Scientist: The target is an Ig-like domain-containing protein, with this sequence: MKRPVLLALALASPLLGGCRFNFVPLIPPATSVTLPTRITQAELKRAGEELRLSVTLDGRLEPGYLTVHWFDGSRDLGTDSVFLDAAKRTAELTLPAPAPGAYRAVLSFGGTVLRQVELYEVKP

The starting minibinder is: QDEREYFYFLIEYYYDEDGNYITRLYGFYKDGDRYLLYEYRIDKNGNIHIDISYLYEEEFYEELYKLLQ

Here is the predicted structure of the unmutated complex.
Amino acid sequence: MKRPVLLALALASPLLGGCRFNFVPLIPPATSVTLPTRITQAELKRAGEELRLSVTLDGRLEPGYLTVHWFDGSRDLGTDSVFLDAAKRTAELTLPAPAPGAYRAVLSFGGTVLRQVELYEVKP
Amino acid sequence: QDEREYFYFLIEYYYDEDGNYITRLYGFYKDGDRYLLYEYRIDKNGNIHIDISYLYEEEFYEELYKLLQ
């Protein structure tokens, strides 16, 4: 059961200077074109001594590389790439990660950053 | 000069089907000509998940509309 905190915060949002569009028409502009390629799901989770990243792309998919740039805090852990096209729209990547950390994965497709997923783990 | 404007901000608190307490925050921001959807979540183990989507304008409003319905 959700608490009613949403009402108080929503009312306070205009006071922070960025909520003007919250009070314009709720109906978005109509679109008649195919949506561009986008990442519709990106999940970073712990699996034992590894982190696993599951990625799903949607929309009009031109063949290209999904690139994942990994970090632990300020440490650059390197980059992985996977070729994707209309027939292969999902990817699963893993990162060796024996210790809890402050992990980040920056996801790019065709050279454009589309998503960033982060997992900050509580140490036992 | 990079200026990030708040566009809309929503926090949810709830228990999932397994009884785990979930805190989830969505932030919709404009950064130059790009729109960002920021999602913050605290899972059952206290780990923090952050998911930042870099959206084109059309995608941004599509996602915002879904949350407002």

All structures and binding effects here come from computed models of the complex, not from measurements.

What does Glu12 to Asp do in the binder's first strand?

Colleague: Predicted binding is about unchanged. Neither acid keeps a lasting contact with the target. The binder moves a little: its Arg34 gains a hydrogen bond to the backbone of target Val113 and its Tyr54 meets target Arg115, while its Ile52 loses side-chain contact with target Gln116. The starting design remains the running best.

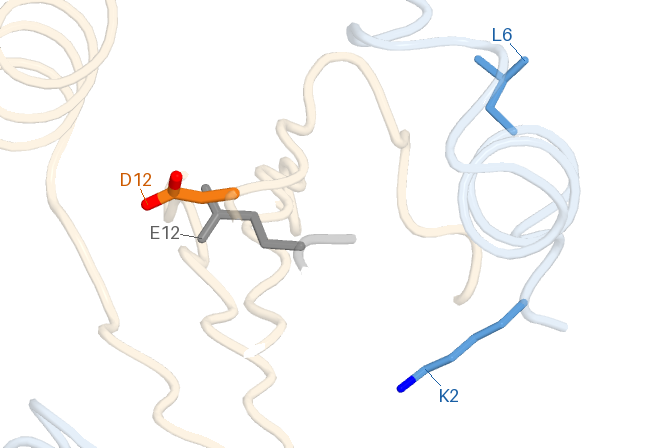
Binder Glu12 to Asp, with the old side chain gray, the new one orange, and target Lys2 and Leu6 blue. In every panel, a dashed line is a polar contact in that particular model; the description keeps to bonds found in a majority of the models.

Scientist: And Leu10 to Thr, in the same strand?

Colleague: That variant is less likely to bind, by the model. Leucine has no regular contact with the target, whereas threonine lies against target Glu118 and Leu119 in a different binding arrangement. The new contacts may come at the cost of the original fit.

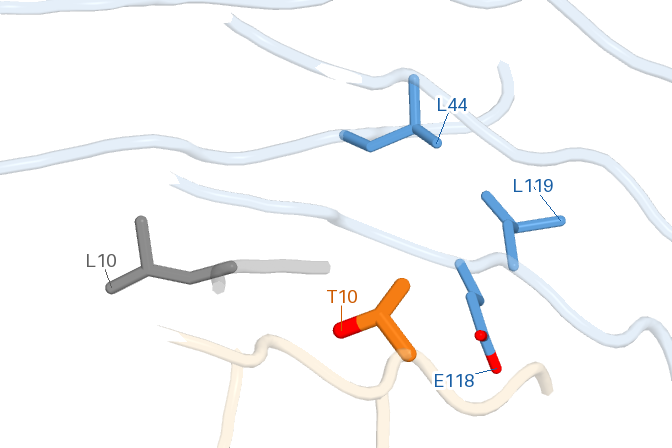
Leu10 to Thr with target Leu44, Glu118 and Leu119, the old binder overlaid on the new pose.

Scientist: What about Phe7 to His?

Colleague: It makes little predicted difference. Phenylalanine only grazes target Asn22, and histidine holds no contact, so there seems little to lose. A small movement again brings binder Arg34 to target Val113 and binder Tyr54 to target Arg115.

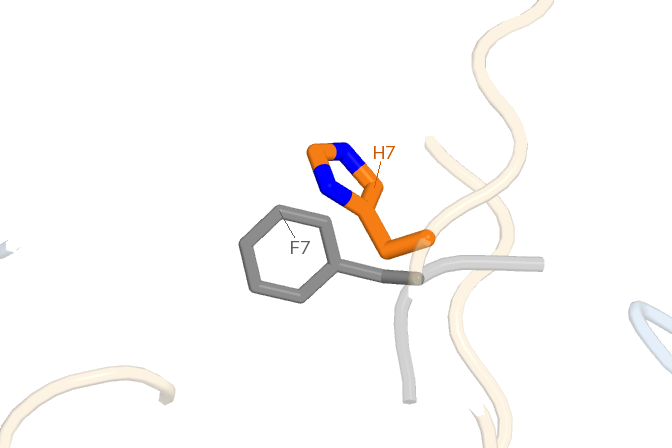
Phe7 to His, the old binder overlaid on the new pose, with no target residue near enough to draw.

Scientist: How does Phe9 to Leu fare?

Colleague: By the model, it is about as likely to bind. Phenylalanine has no stable partner on the target, and leucine, also hydrophobic, just brushes target Leu7. The same binder Arg34 and Tyr54 contacts appear, so they seem to reflect a slight resettling shared by several edits.

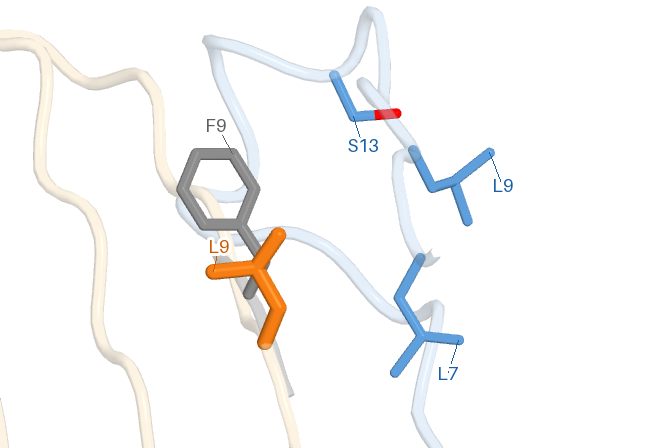
Phe9 to Leu with target Leu7, Leu9 and Ser13.

Scientist: Suppose we change Tyr15 to Phe?

Colleague: Predicted binding holds level. The binder moves somewhat, but neither ring engages the target consistently, which suggests the interface doesn't need this hydroxyl.

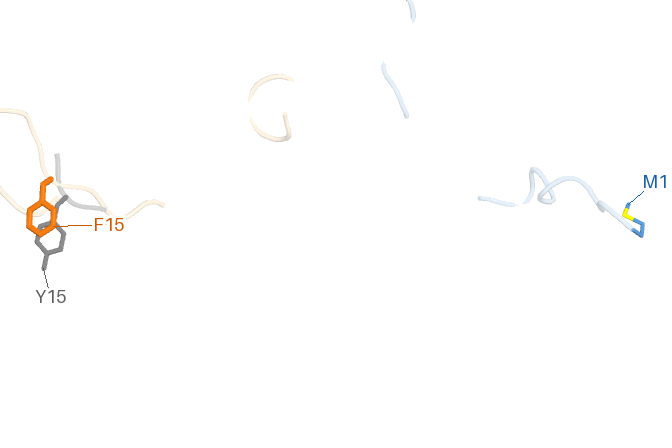
Tyr15 to Phe with target Met1.

Scientist: What happens with Ile11 to Arg?

Colleague: The edit is predicted to impair binding. Isoleucine sits outside the interface. Arginine forms a salt bridge with target Glu118 and a hydrogen bond to target Tyr120, and its backbone pairs with that of Glu118. But the binder docks differently, and that backbone is where binder Ile50 normally pairs. The new bonds probably replace the original pairing instead of adding to it.

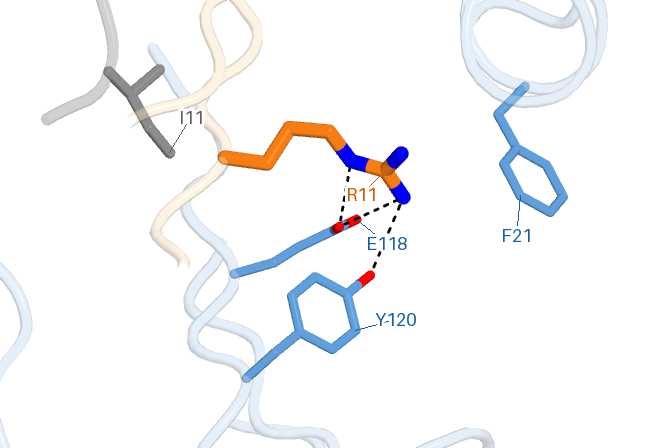
Ile11 to Arg with target Phe21, Glu118 and Tyr120, the old binder overlaid on the new pose.

Scientist: Then what of Ile50 to Gln, in the fourth strand?

Colleague: That variant is far less likely to bind, by the model. Besides its backbone bond to target Glu118, isoleucine rests its side chain against that residue and target Tyr120. Glutamine ends up in another arrangement, only skimming target Leu11 and Ser13. A branched hydrophobic residue favors strand structure and suits an aromatic neighbor, so a flexible polar one plausibly loses both advantages.

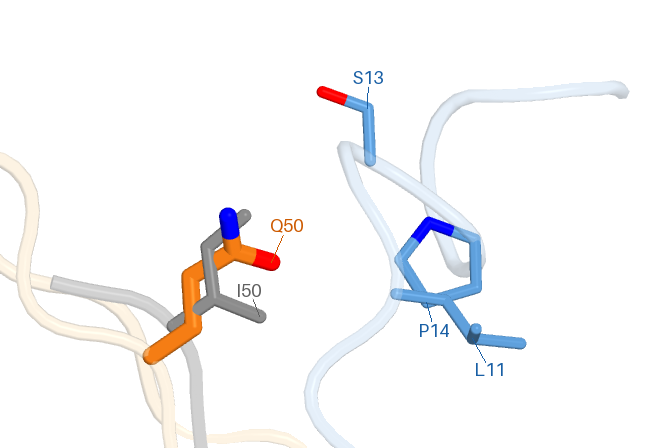
Ile50 to Gln with target Leu11, Ser13 and Pro14, the old binder overlaid on the new pose.

Scientist: Next door, His49 to Pro?

Colleague: The model predicts impaired binding. Histidine lies against target Leu119, while proline loses touch with the target and the binder sits elsewhere. Losing the ring's contact may matter, and proline, with no backbone NH, is also generally a poor fit within a strand.

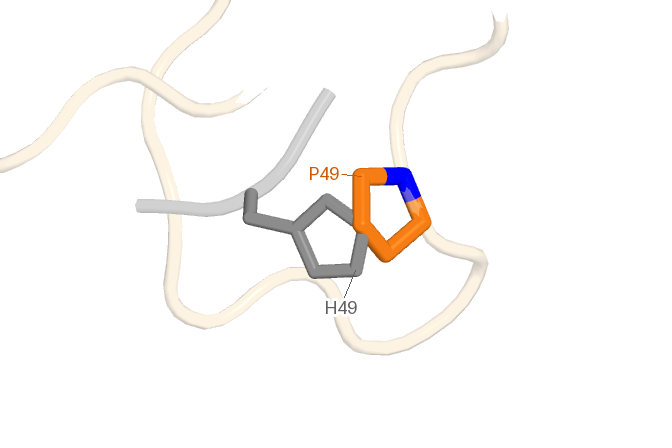
His49 to Pro, the old binder overlaid on the new pose, with no target residue near enough to draw.

Scientist: Back in the first strand, what about Phe7 to Asn?

Colleague: There is no appreciable change in predicted binding. The faint contact with target Asn22 goes, and the binder adjusts a little. Since histidine is tolerated too, this position doesn't appear to need a hydrophobic ring.

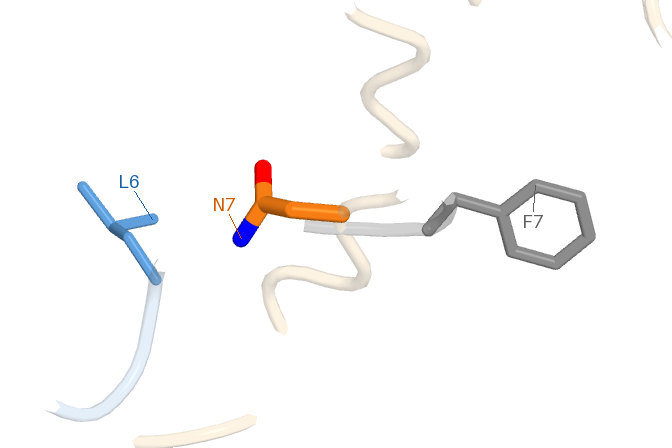
Phe7 to Asn with target Leu6, the old binder overlaid on the new pose.

Scientist: In the binder's helix, how about Glu63 to Asp?

Colleague: By the model, it is less likely to bind. Neither residue stays in contact with the target, yet the docking changes, and the contacts don't explain why. Aspartate favors helices less than glutamate does, which could play a part.

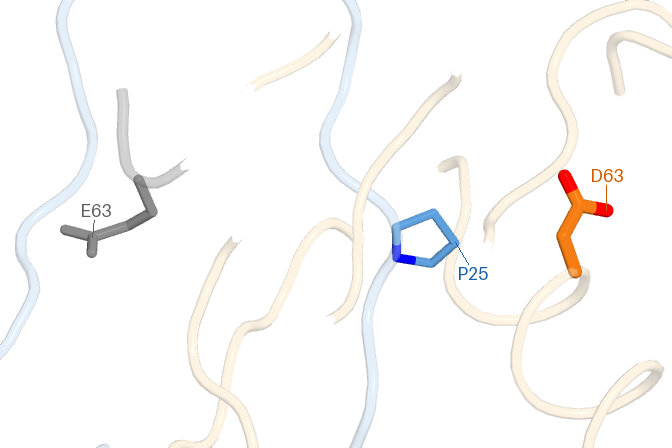
Glu63 to Asp with target Pro25, the old binder overlaid on the new pose.

Scientist: And Tyr14 to Trp, in the first strand?

Colleague: It is predicted to impair binding severely. Tyrosine has no persistent target contact, but with tryptophan the model cannot place the binder reliably. The larger ring might disturb the binder's own fold, though that is a guess.

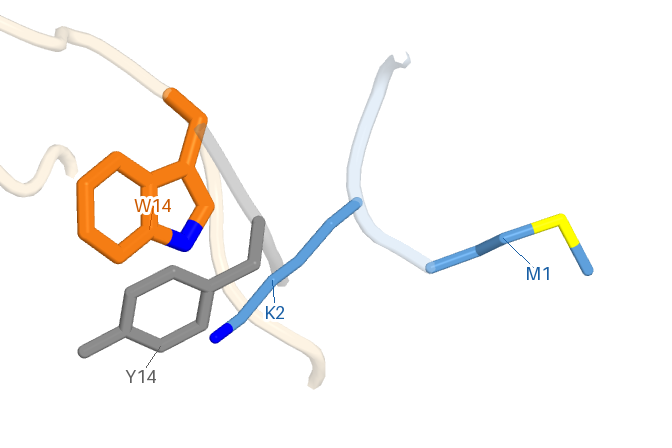
Tyr14 to Trp with target Met1 and Lys2, the variant overlaid on the earlier design's pose.

Scientist: What comes of Asp51 to Ser, in the fourth strand?

Colleague: Binding becomes less likely, by the model. Aspartate makes a salt bridge with target Arg115 and lies against target Val117. Serine keeps neither, and the binder takes up a different position. The charge pair probably helps hold the two strands in register.

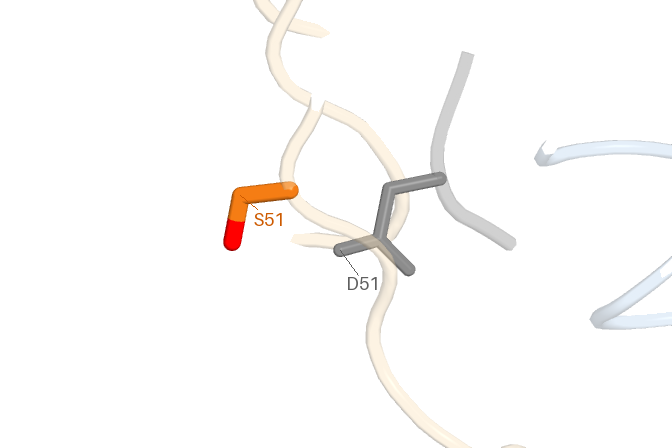
Asp51 to Ser, the old binder overlaid on the new pose, with no target residue near enough to draw.

Scientist: What does Phe9 to Glu do?

Colleague: It is predicted to improve binding, and this variant becomes the running best. Neither side chain has a lasting target contact, so the effect looks indirect. The binder resettles, with its Tyr54 against target Arg115, but the leucine variant gains that contact too without benefit. The contacts therefore don't account for the improvement.

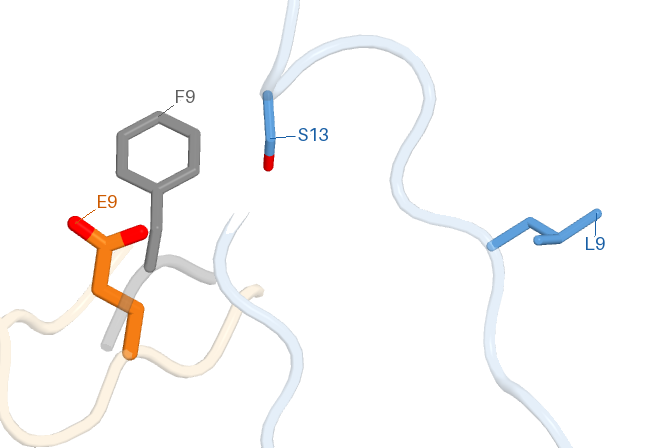
Phe9 to Glu with target Leu9 and Ser13.

Scientist: With Glu9 carried forward, what about His49 to Ser?

Colleague: The variant is much less likely to bind than the running best, by the model. Histidine's contact with target Leu119 gives way to glancing touches on target Glu118 and Leu119, in a different docking. Serine has an ordinary backbone, so taken with proline, this suggests that the histidine side chain itself matters, perhaps by covering the leucine.

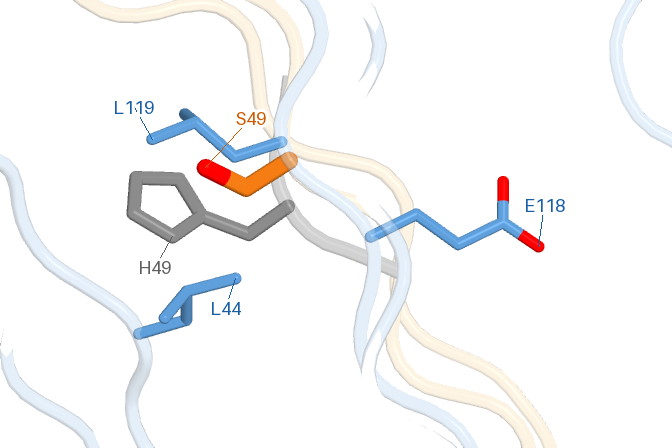
His49 to Ser with target Leu44, Glu118 and Leu119.

Scientist: And Glu59 to Arg, in the helix?

Colleague: The model predicts that it greatly impairs binding. Glutamate lies against target Arg38, an opposite charge. With arginine the binder is repositioned, and the new side chain ends up near another positive residue, target Arg20. Reversing the charge likely turns attraction to Arg38 into repulsion.

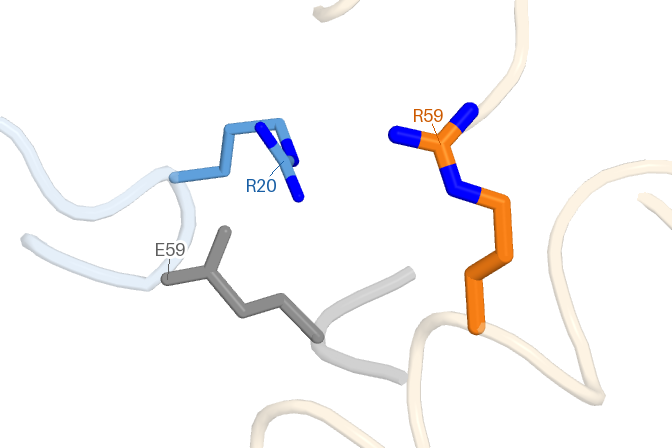
Glu59 to Arg with target Arg20, the old binder overlaid on the new pose.

Scientist: Further along the helix, Leu67 to Ala?

Colleague: That variant is more likely to bind, by the model, and becomes the running best. Neither residue holds a target contact, but the binder moves slightly and its Ser53 now nestles against target Arg115, adding to an existing hydrogen bond. The smaller, helix-friendly alanine may let the binder settle more closely, though that is an inference.

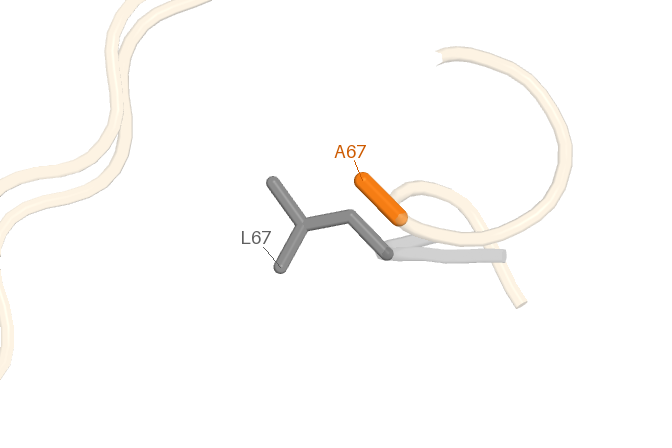
Leu67 to Ala, the old binder overlaid on the new pose, with no target residue near enough to draw.

Scientist: Which design is best overall?

Colleague: The one carrying Phe9 to Glu and Leu67 to Ala, which is predicted to bind better than the start, with a confidently modelled interface: QDEREYFYELIEYYYDEDGNYITRLYGFYKDGDRYLLYEYRIDKNGNIHIDISYLYEEEFYEELYKALQ

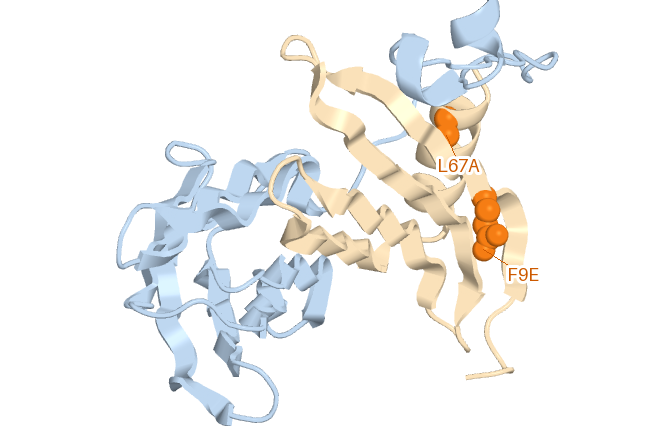
The final complex, target pale blue and binder pale orange, with the side chains that differ from the start as orange spheres.

Scientist: So what does this target want from a binder?

Colleague: The predictions favor a strand that pairs with the target's own. Binder Ile48, Ile50, Ile52 and Tyr54 make backbone hydrogen bonds to target Tyr120, Glu118, Gln116 and Leu114, respectively. Along that strand, they favor a branched hydrophobic residue at 50, histidine at 49 against target Leu119, and an acid at 51 for target Arg115, which binder Ser53 and Tyr54 also touch. Binder Asn47 and Arg34 bond to the backbones of target Val122 and Val113 at either end.

In the helix, the model favors negative charge facing target Arg38, where binder Glu59 and Glu62 form salt bridges. Binder Tyr56 and Tyr65 cover target Pro36 and Ile27, though of these contact residues only 49, 50, 51 and 59 are probed by edits. Away from the interface, Glu9 and Ala67 are preferred, and position 7 is tolerant.

The predictions argue against proline or serine at 49, glutamine at 50, serine at 51 and a positive charge at 59. They also disfavor Thr10 and Arg11, whose new contacts come with a different docking, and Trp14 and Asp63, which show that a position can matter without touching the target.